The target is the Sorting nexin/Vps5-like C-terminal domain-containing protein from Spirurina.

Target sequence, possibly one domain of the protein: MLDKFLLKFLDIADSYARIGLCLEKMALQELDRDLQKDLVRRSLTFEKLKKHESRVATDEELKLGDTLQYYMKDTDAAKDLLYRRMRCLANYEGANKTLERARGRNKDIPRAEAEQNEACKKFEDISEVAKGELLDLKKRRLIAFKKNLTDLADLQIKHAKFIN

Starting minibinder sequence: SNYSEDLREFFSPGNVKKILRDQDRFEELSSRAVKAIKLLNSDGPSGEERIEIKKEIASLLFQIYLVFS

Backbone model:
């Protein structure tokens, strides 16, 4: 029968091992060599600290929570951007139908063409901007997440050194 | 033309659905992680319960990582 103390100790080590695995996976996908080396070093540090209970990491856990809460608001921004593009697409599709009807009636064609050209340009412009901004939001969120995990690892190292 | 093949692929219906799903998944996981962190910072949980909360936080962080990959 496993000792209750040993079971508690294994559960704590597993939690830090999961954080270490997360840092390792992020490092494998990182193209910046300096950041990659830093993430690998932080992963190894978590592996070394997995035997230590970390009640002292509360401030860094709260900082991680604040970062996650901040970037949940990015979901609102990303959704708004996609909805704005969808509205431009609907306007463009509407202008296409208006032009189609004007050609069928042989009436109001120049006005319908001008409106269709304007709607097309707005749709193309927002599509280009939206792609860039969506990719930037994803990138910034990932960078902040990696930074918060790295900062959490650094606090664990300082705590371990204080214990001796 | 101004609406490049790259833009058409990026905004394909399948990829737009994926972007929206990933945002919803990130929000769900992050909300659960924030709740777990706040609980960990309170006086309510026992020492044994705190261990389980930390395991949940680690699992949520890994799942958030998978959303980014």
């Amino acid at each position: 029968m496993l000792d209750k103390f040993l079971l508690k100790f294994l559960d704590i080590a597993d939690s830090y091992a999961r954080i270490g695995l997360c840092l390792e996976k992020m490092a494998l996908q990182e193209l910046d060599r300096d950041l990659q080396k830093d993430l690998v070093r932080r992963s190894l540090t978590f592996e070394k600290l997995k035997k230590h209970e970390s009640r002292v990491a509360t401030d860094e856990e709260l900082k991680l929570g604040d970062t996650l809460q901040y970037y949940m608001k990015d979901t609102d921004a990303a959704k708004d951007l996609l909805y704005r593009r969808m509205r431009c697409l609907a306007n463009y599709e509407g202008a296409n139908k208006t032009l189609e009807r004007a050609r069928g009636r042989n009436k109001d064609i120049p006005r319908a063409e001008a409106e269709q050209n304007e709607a097309c340009k707005k749709f193309e412009d927002i599509s280009e901007v939206a792609k860039g901004e969506l990719l930037d939001l994803k990138k910034r969120r990932l960078i902040a997440f990696k930074k918060n995990l790295t900062d959490l690892a650094d606090l664990q190292i300082k705590h371990a050194k204080f214990i001796n | 033309s101004n609406y490049s093949e790259d833009l058409r692929e990026f905004f394909s219906p399948g990829n737009v659905k994926k972007i929206l799903r990933d945002q919803d998944r990130f929000e769900e996981l992050s909300s659960r992680a924030v709740k777990a962190i706040k609980l960990l910072n309170s006086d309510g949980p026992s020492g044994e319960e705190r261990i389980e909360i930390k395991k949940e936080i680690a699992s949520l962080l890994f799942q958030i990582y998978l959303v980014f990959s």

All structures and binding outcomes described here are computed predictions, not measurements.

## Design 1

Binder Gln23 touches target Thr75 and hydrogen-bonds to Arg141, Ser30 rests on target Leu68 and Met72, and Phe62 meets target Lys25. What do Gln23→Met, Ser30→Thr and Phe62→Ala do to the starting design?

Predicted binding is stronger, and this becomes the working design. Met23 lies along target Thr75, Ala78 and Lys79, Thr30 keeps the serine's partners, and Ala62 has no lasting contact. Binder Tyr65 now reaches target Phe145, so better nonpolar packing may contribute, though no single mutation can be credited.

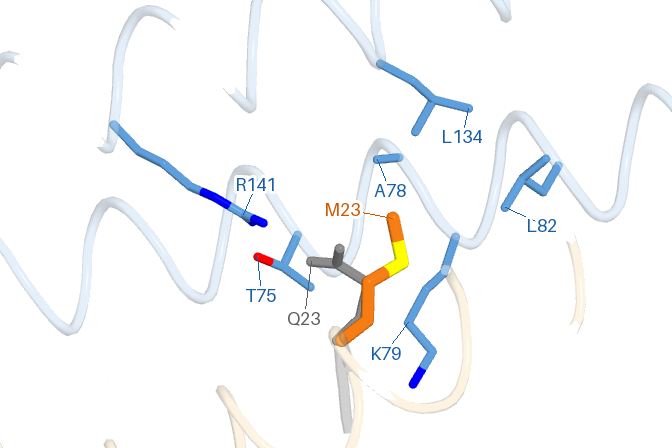
Gln23→Met near target Thr75, Ala78, Lys79 and Arg141, with the old side chain gray, the new one orange and target residues blue. In every panel, a dashed line is a polar contact in that particular model; the text counts only contacts that most of the models share.

## Design 2

In the binder's third helix, Arg50 grazes target Arg55 and Val56, while Ala62 has no steady partner. How do Arg50→Lys and Ala62→Val fare?

The pair is predicted to be neutral, and the working design stays. Lys50 makes no stable contact, while Val62 meets target Leu6. This small hydrophobic addition may be too peripheral to matter.

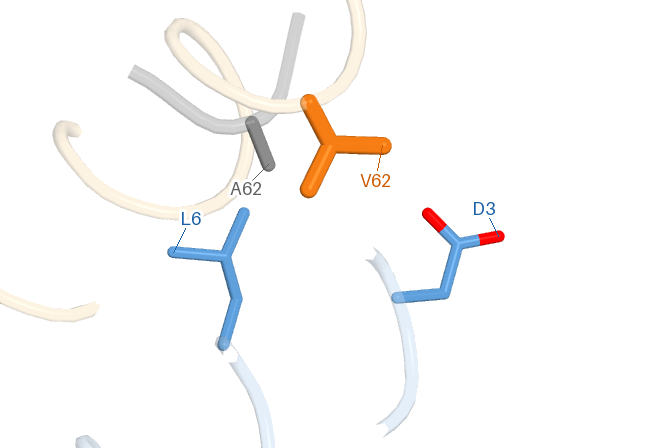
Ala62→Val beside target Asp3 and Leu6.

## Design 3

Binder Leu61 sits against target Leu64, Phe145 and Leu149, and Tyr65 against target Leu142, Phe145 and Lys146. What follows from Leu61→Phe and Tyr65→Trp?

Predicted binding is about the same, so neither is kept. Both larger side chains retain the old partners, with Phe61 adding target Leu68 and Leu152, and Trp65 adding target Leu2. This hydrophobic patch seems to accept more bulk without rewarding it.

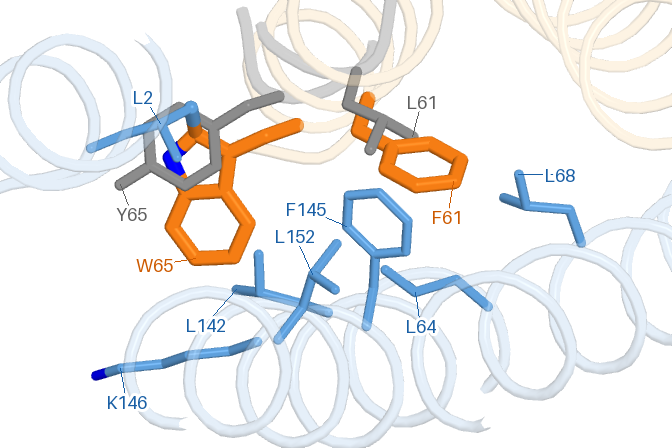
Leu61→Phe and Tyr65→Trp among target Leu2, Leu64, Leu68, Leu142, Phe145 and Leu152.

## Design 4

Binder Asp6 brushes target Lys131, Ala62 lacks a partner, and Phe68 lies against target Tyr71, Arg141, Leu142 and Phe145. What is the effect of Asp6→Tyr, Ala62→Tyr and Phe68→Glu?

The modelled interface deteriorates, and the mutations are dropped. Tyr6 hydrogen-bonds to target Lys131, and Tyr62 finds no steady contact. Glu68 forms a salt bridge with target Arg141 but gives up the ring's other partners. A charge probably cannot replace nonpolar packing here, although the accompanying mutations may share the blame.

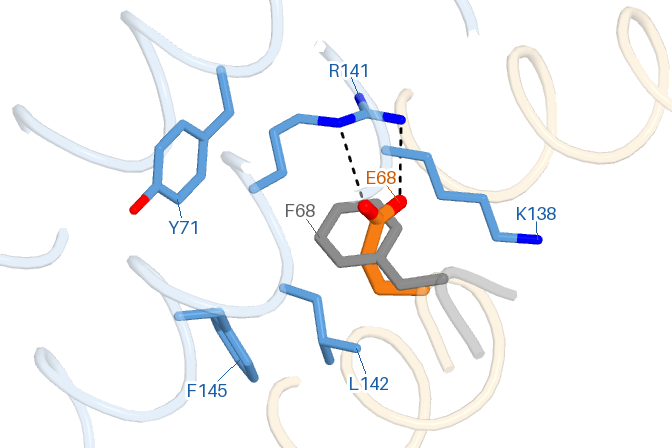
Phe68→Glu with target Tyr71, Arg141, Leu142 and Phe145.

## Design 5

Binder Leu40 touches target Ala57, the loop residue Ser42 has no regular contact, and Ile64 rests on target Leu68 and Phe145. How does a design with Leu40→Phe, Ser42→Trp and Ile64→Phe compare?

It is expected to be a weaker binder and is set aside. Phe40 only skims target Ser54, Thr58 and Glu61, Trp42 gains no firm hold, and Phe64 keeps the isoleucine's partners. Binder Tyr65 loses target Phe145, and binder Phe68 loses target Leu142, suggesting that the added bulk disturbs the seating of the third helix.

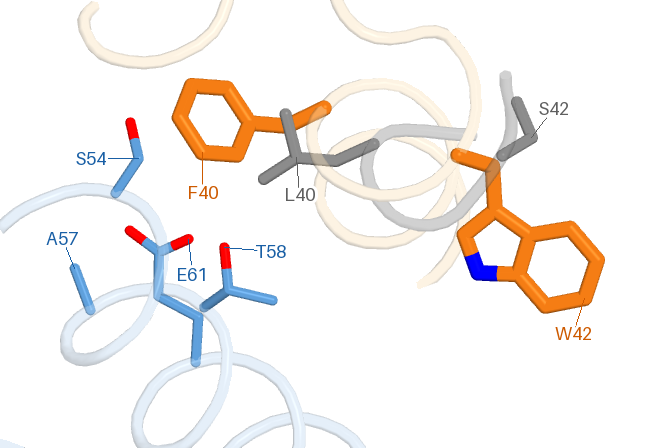
Leu40→Phe and Ser42→Trp, shown with target Ser54, Ala57, Thr58 and Glu61.

## Design 6

Binder Asn2 has a backbone hydrogen bond with target Glu124, and Arg50 lightly touches target Arg55 and Val56. What comes of Asn2→Gln and Arg50→Tyr?

The modelled interface is about as good as before, and the working design stands. Gln2 has no persistent contact, whereas Tyr50 leans on target Ser54 and hydrogen-bonds to it. The gain and loss may cancel, or both may matter little.

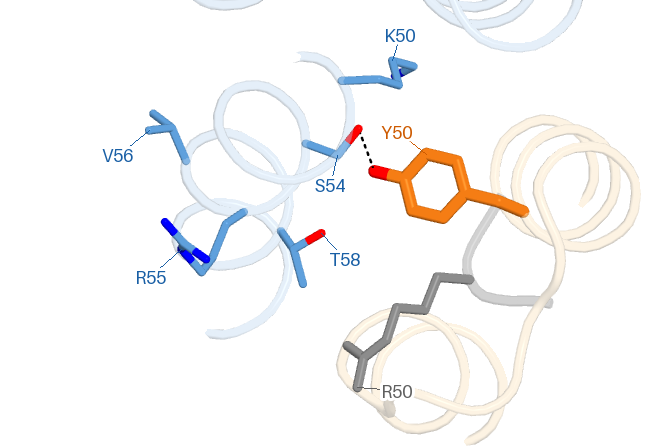
Arg50→Tyr near target Ser54, Arg55 and Val56.

## Design 7

Binder Met23 lies along target Thr75, Ala78 and Lys79. Glu27 touches target Thr75 and forms a salt bridge with Lys79, close to the like-charged Asp76, while Arg50 grazes target Arg55 and Val56. What happens with Met23→Leu, Glu27→Asn and Arg50→Lys?

Together they are predicted to be neutral and are not retained. The binder shifts, with Leu23 on target Thr75 and Lys79, Asn27 hydrogen-bonded to target Asp76, and Lys50 without a steady partner. Relief of charge repulsion may offset the lost salt bridge.

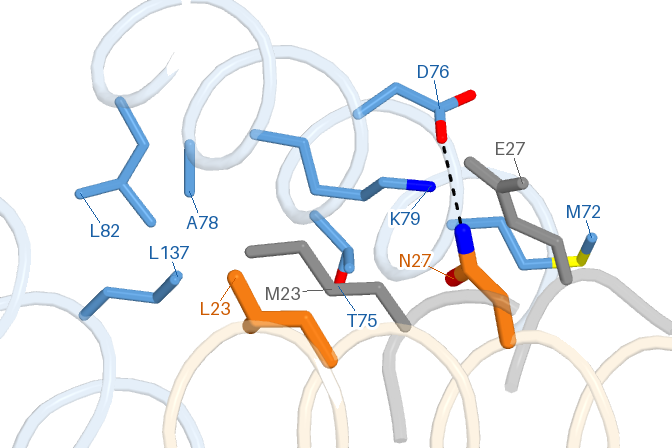
Met23→Leu and Glu27→Asn facing target Thr75, Asp76, Ala78 and Lys79.

## Design 8

Binder Val34 rests on target Gln69, Asn2 has its backbone hydrogen bond with target Glu124, and Arg50 skims target Arg55 and Val56. Where do Asn2→His, Val34→Thr and Arg50→Phe lead?

Predicted binding is essentially unchanged, and none is adopted. Thr34 hydrogen-bonds to target Gln69, Phe50 meets target Ser54, and His2 only brushes target Glu124. Threonine resembles valine in shape and suits a polar neighbor, which may explain the tolerance at position 34.

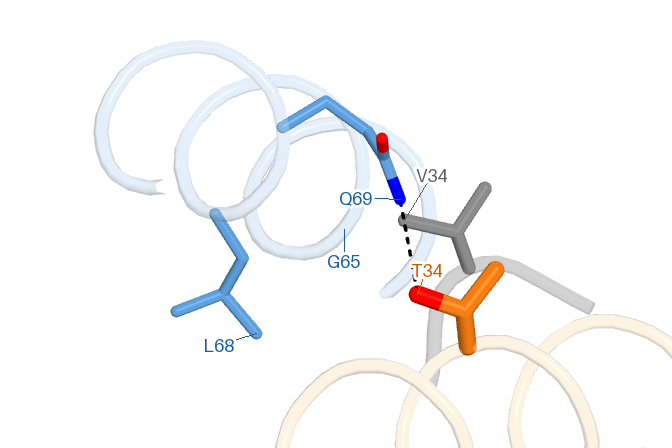
Val34→Thr beside target Gly65, Leu68 and Gln69.

## Design 9

Binder Tyr3 hydrogen-bonds to target Arg85 and lies on Phe123 and Ser127, while Ile37 touches target Leu62. How do Tyr3→Gln and Ile37→Leu affect the design?

Their predicted effect is neutral, leaving the working design in place. Gln3 hydrogen-bonds to target Glu128, and Leu37 contacts target Glu61. The binder's N-terminal loop may be adaptable enough to trade aromatic packing for a different polar contact.

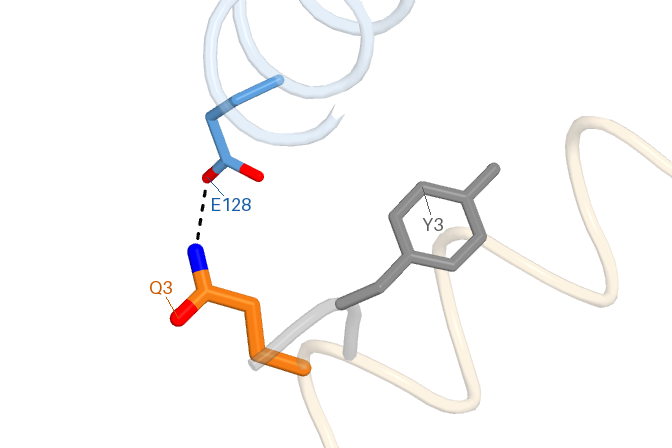
Tyr3→Gln with target Glu128, the old binder overlaid on the new pose.

## Design 10

In the binder's first helix, Leu7 contacts target Ser127, Glu128 and Lys131; in the second, Asn41 contacts target Leu62. What results from Leu7→Asp and Asn41→His?

The modelled interface holds level, and neither mutation goes forward. Asp7 forms a salt bridge with target Lys131. His41 sits against target Thr58, Glu61 and Leu62, hydrogen-bonding to the glutamate. These polar interactions plausibly make up for the leucine's lost packing.

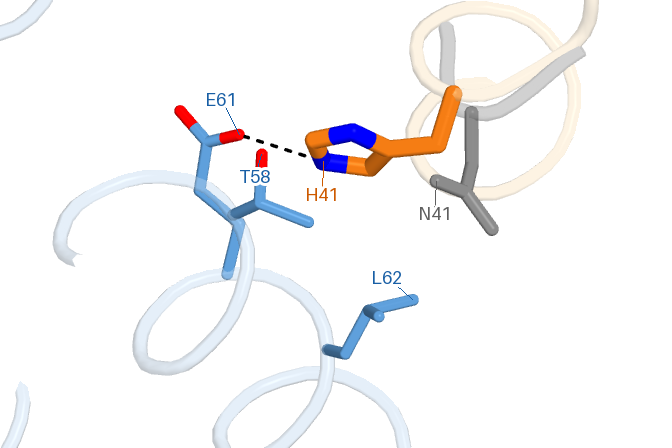
Asn41→His with target Thr58, Glu61 and Leu62, the old binder superimposed on the new pose.

## Design 11

Binder Val16 just reaches target Met86, and Glu27 sits on target Thr75, between the repelling Asp76 and the attracting Lys79. What do Val16→Thr and Glu27→Leu bring?

This design is expected to bind about as well as the working design, which stays. The binder settles differently, Thr16 still grazes target Met86, and Leu27 lies on target Met72 and Thr75. Nonpolar packing appears to be a fair exchange for the glutamate's mixed electrostatics.

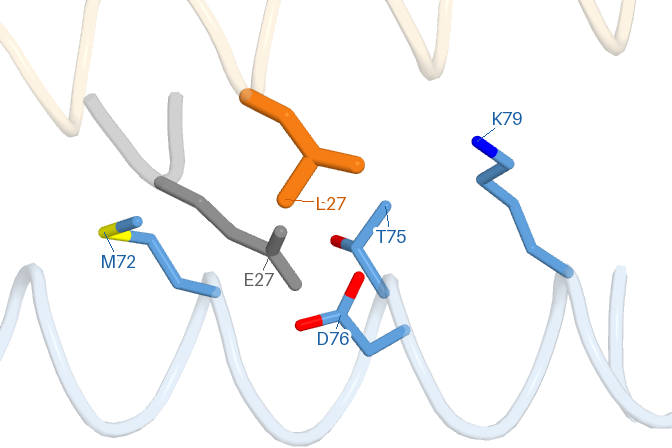
Glu27→Leu near target Met72, Thr75, Asp76 and Lys79.

## Design 12

Binder Phe10 lies against target Lys131, Leu134 and Leu135, and Met23 against target Thr75, Ala78 and Lys79. How do Phe10→Asn and Met23→Leu turn out?

Predicted binding is far weaker, and both are discarded. Asn10 scarcely reaches target Lys131, while Leu23 keeps target Thr75 and Lys79. The binder moves, and its Tyr3 loses target Arg85, Phe123 and Ser127. Since Met23→Leu is also part of the neutral design 7, the likelier cause is removal of the ring that covers the target's leucines.

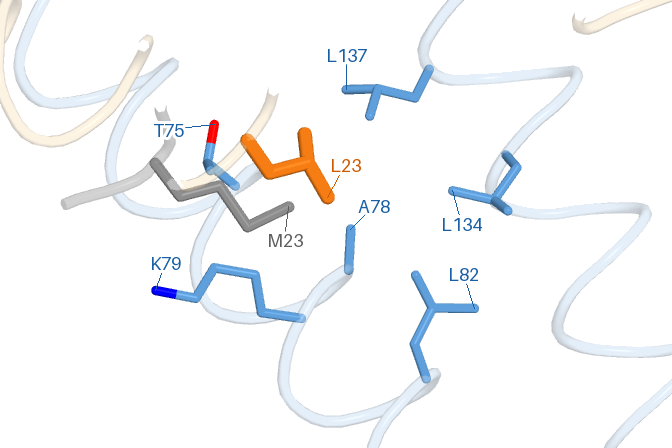
Met23→Leu with target Thr75, Ala78, Lys79 and Leu82.

## Design 13

Binder Met23 again starts on target Thr75, Ala78 and Lys79, with Arg50 brushing target Arg55 and Val56. What about Met23→Phe and Arg50→Lys?

The combination is predicted to be neutral and is not kept. Phe23 holds the methionine's partners and extends to target Leu134 and Leu137, while Lys50 has no lasting contact. Position 23 apparently has room for a ring but little need of extra hydrophobic surface.

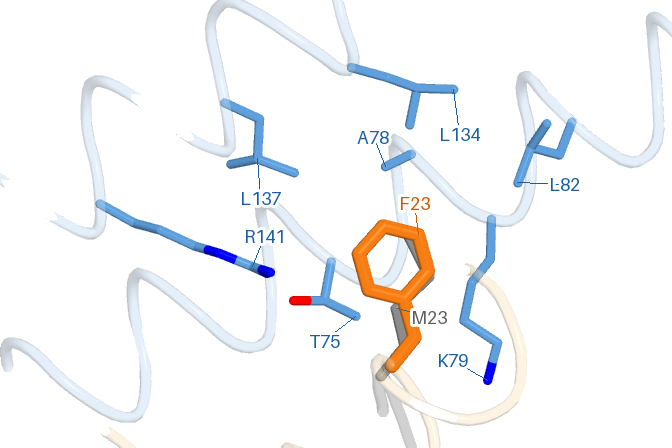
Met23→Phe among target Thr75, Ala78, Lys79, Leu134 and Leu137.

## Design 14

Binder Glu27 touches target Thr75 and pairs with Lys79 near Asp76, while Phe68 contacts target Tyr71, Arg141, Leu142 and Phe145. What is the result of Glu27→Leu with Phe68→Ile?

The modelled interface improves, making this the working design. In a shifted pose, Leu27 lies on target Met72, Thr75 and Asp76, and Ile68 on target Arg141, Leu142 and Phe145. Unlike glutamate, isoleucine preserves nonpolar packing at position 68, and its smaller size may let the helices settle better. Glu27→Leu brings no gain in design 11, which points to Ile68 or the combination.

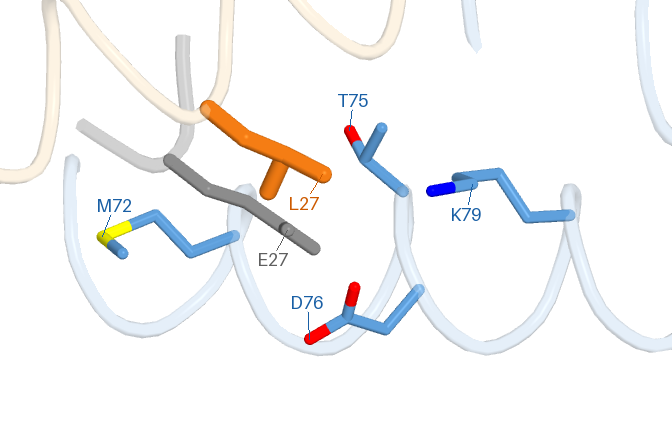
Glu27→Leu alongside target Met72, Thr75, Asp76 and Lys79.

## Design 15

Binder Met23 now touches target Thr75, Ala78, Lys79 and Leu82, and Thr30 touches target Leu68 and Met72. What happens when Met23→Gln and Thr30→Ser restore the starting residues?

The pair is predicted to be beneficial and joins the working design. Gln23 rests on target Thr75 and Lys79 and regains its hydrogen bond to Arg141, while Ser30 keeps the threonine's partners. Binder Ser1 and Asn2 gain hydrogen bonds to target Glu124, and binder Leu20 reaches target Tyr83. The added polar contacts may explain the gain. The result also hints that Phe62→Ala is the useful part of design 1, though the background has changed.

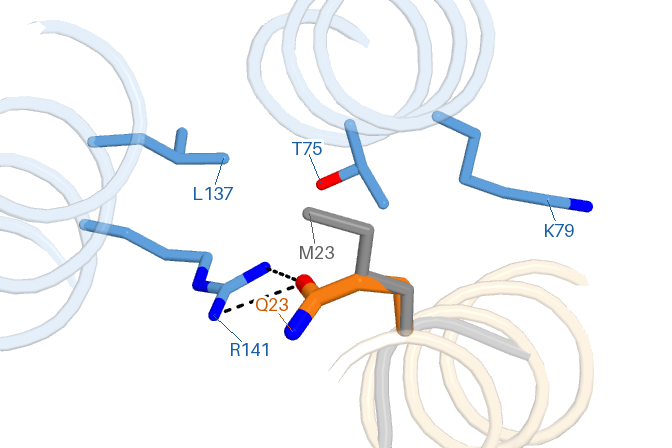
Met23→Gln with target Thr75, Lys79, Leu137 and Arg141, the old binder placed on the new pose.

## Design 16

Binder Leu40 grazes target Glu61, and Lys55 grazes target Asp14. How do Leu40→Val and Lys55→Leu perform?

Predicted binding stays about level, so the working design is unchanged. Val40 remains in faint contact with target Glu61, and Leu55 meets target Arg18. Both positions probably lie at the margin of the interface.

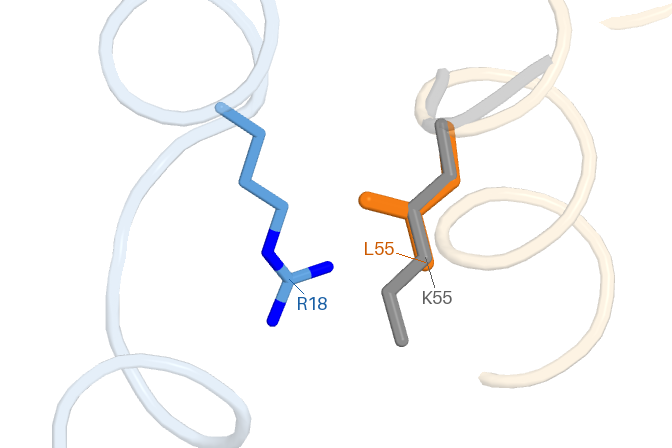
Lys55→Leu beside target Arg18, the old binder overlaid on the new pose.

## Design 17

Binder Phe26 sits among target Leu68, Tyr71, Met72, Thr75 and Arg141, and Asn41 touches target Leu62. What do Phe26→Val and Asn41→Glu do?

They are predicted to be deleterious and are left out. Val26 only skims target Thr75 and Arg141, Glu41 still touches target Leu62, and binder Ser30 and Ile64 both lose target Leu68. Valine is probably too short to fill the ring's place, though the new charge at position 41 could also contribute.

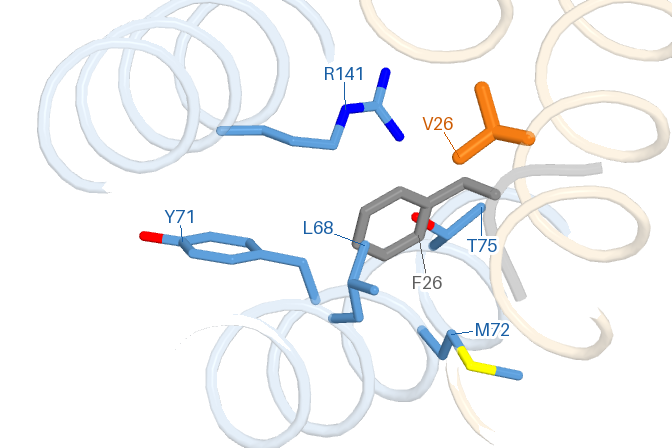
Phe26→Val with target Leu68, Tyr71, Met72, Thr75 and Arg141.

## The final design and the target's preferences

Design 15 is the best of the series. It differs from the start by Glu27→Leu, Phe62→Ala and Phe68→Ile, and is expected to be a far stronger binder, with a confidently modelled interface.

Final sequence: SNYSEDLREFFSPGNVKKILRDQDRFLELSSRAVKAIKLLNSDGPSGEERIEIKKEIASLLAQIYLVIS

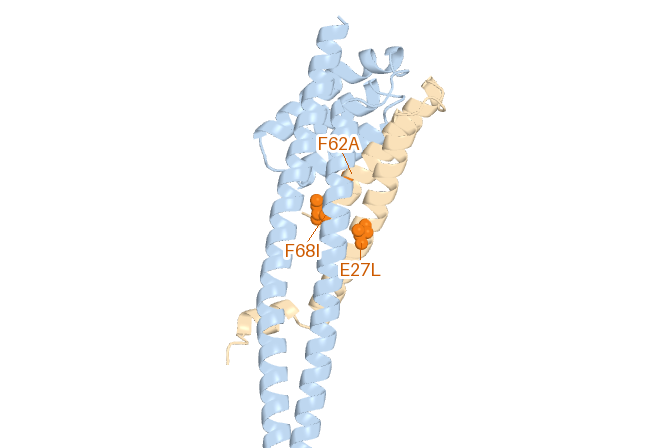
The whole final complex, with the target pale blue, the binder pale orange and side chains that differ from the start as orange spheres.

The predictions favor a hydrophobic face spread across the binder's helices. On the first, aromatic Phe10 covers target Leu134 and Leu135, beside the unvaried Phe11. On the second, Phe26 fills the site around target Leu68, Tyr71 and Met72, with Leu27 alongside. On the third, Leu61, Ile64, Tyr65 and Ile68 surround target Phe145, while position 62 needs no large side chain.

Polar contacts complement this face. The favored design combines Gln23, hydrogen-bonded to target Arg141, with a small Ser30, and retains the salt bridge from binder Asp24 to target Lys79. Binder positions 2, 3, 7, 34, 37, 50 and 55 accept the substitutions tried with little predicted effect.

Because mutations come in groups, the warnings are inferences. The predictions argue against shrinking the rings at binder positions 10 and 26, placing a negative charge at 68, or adding aromatic bulk at 40, 42 and 64 together. They favor keeping the target's nonpolar patches covered by side chains that fit, and show little reward for simply making those side chains larger.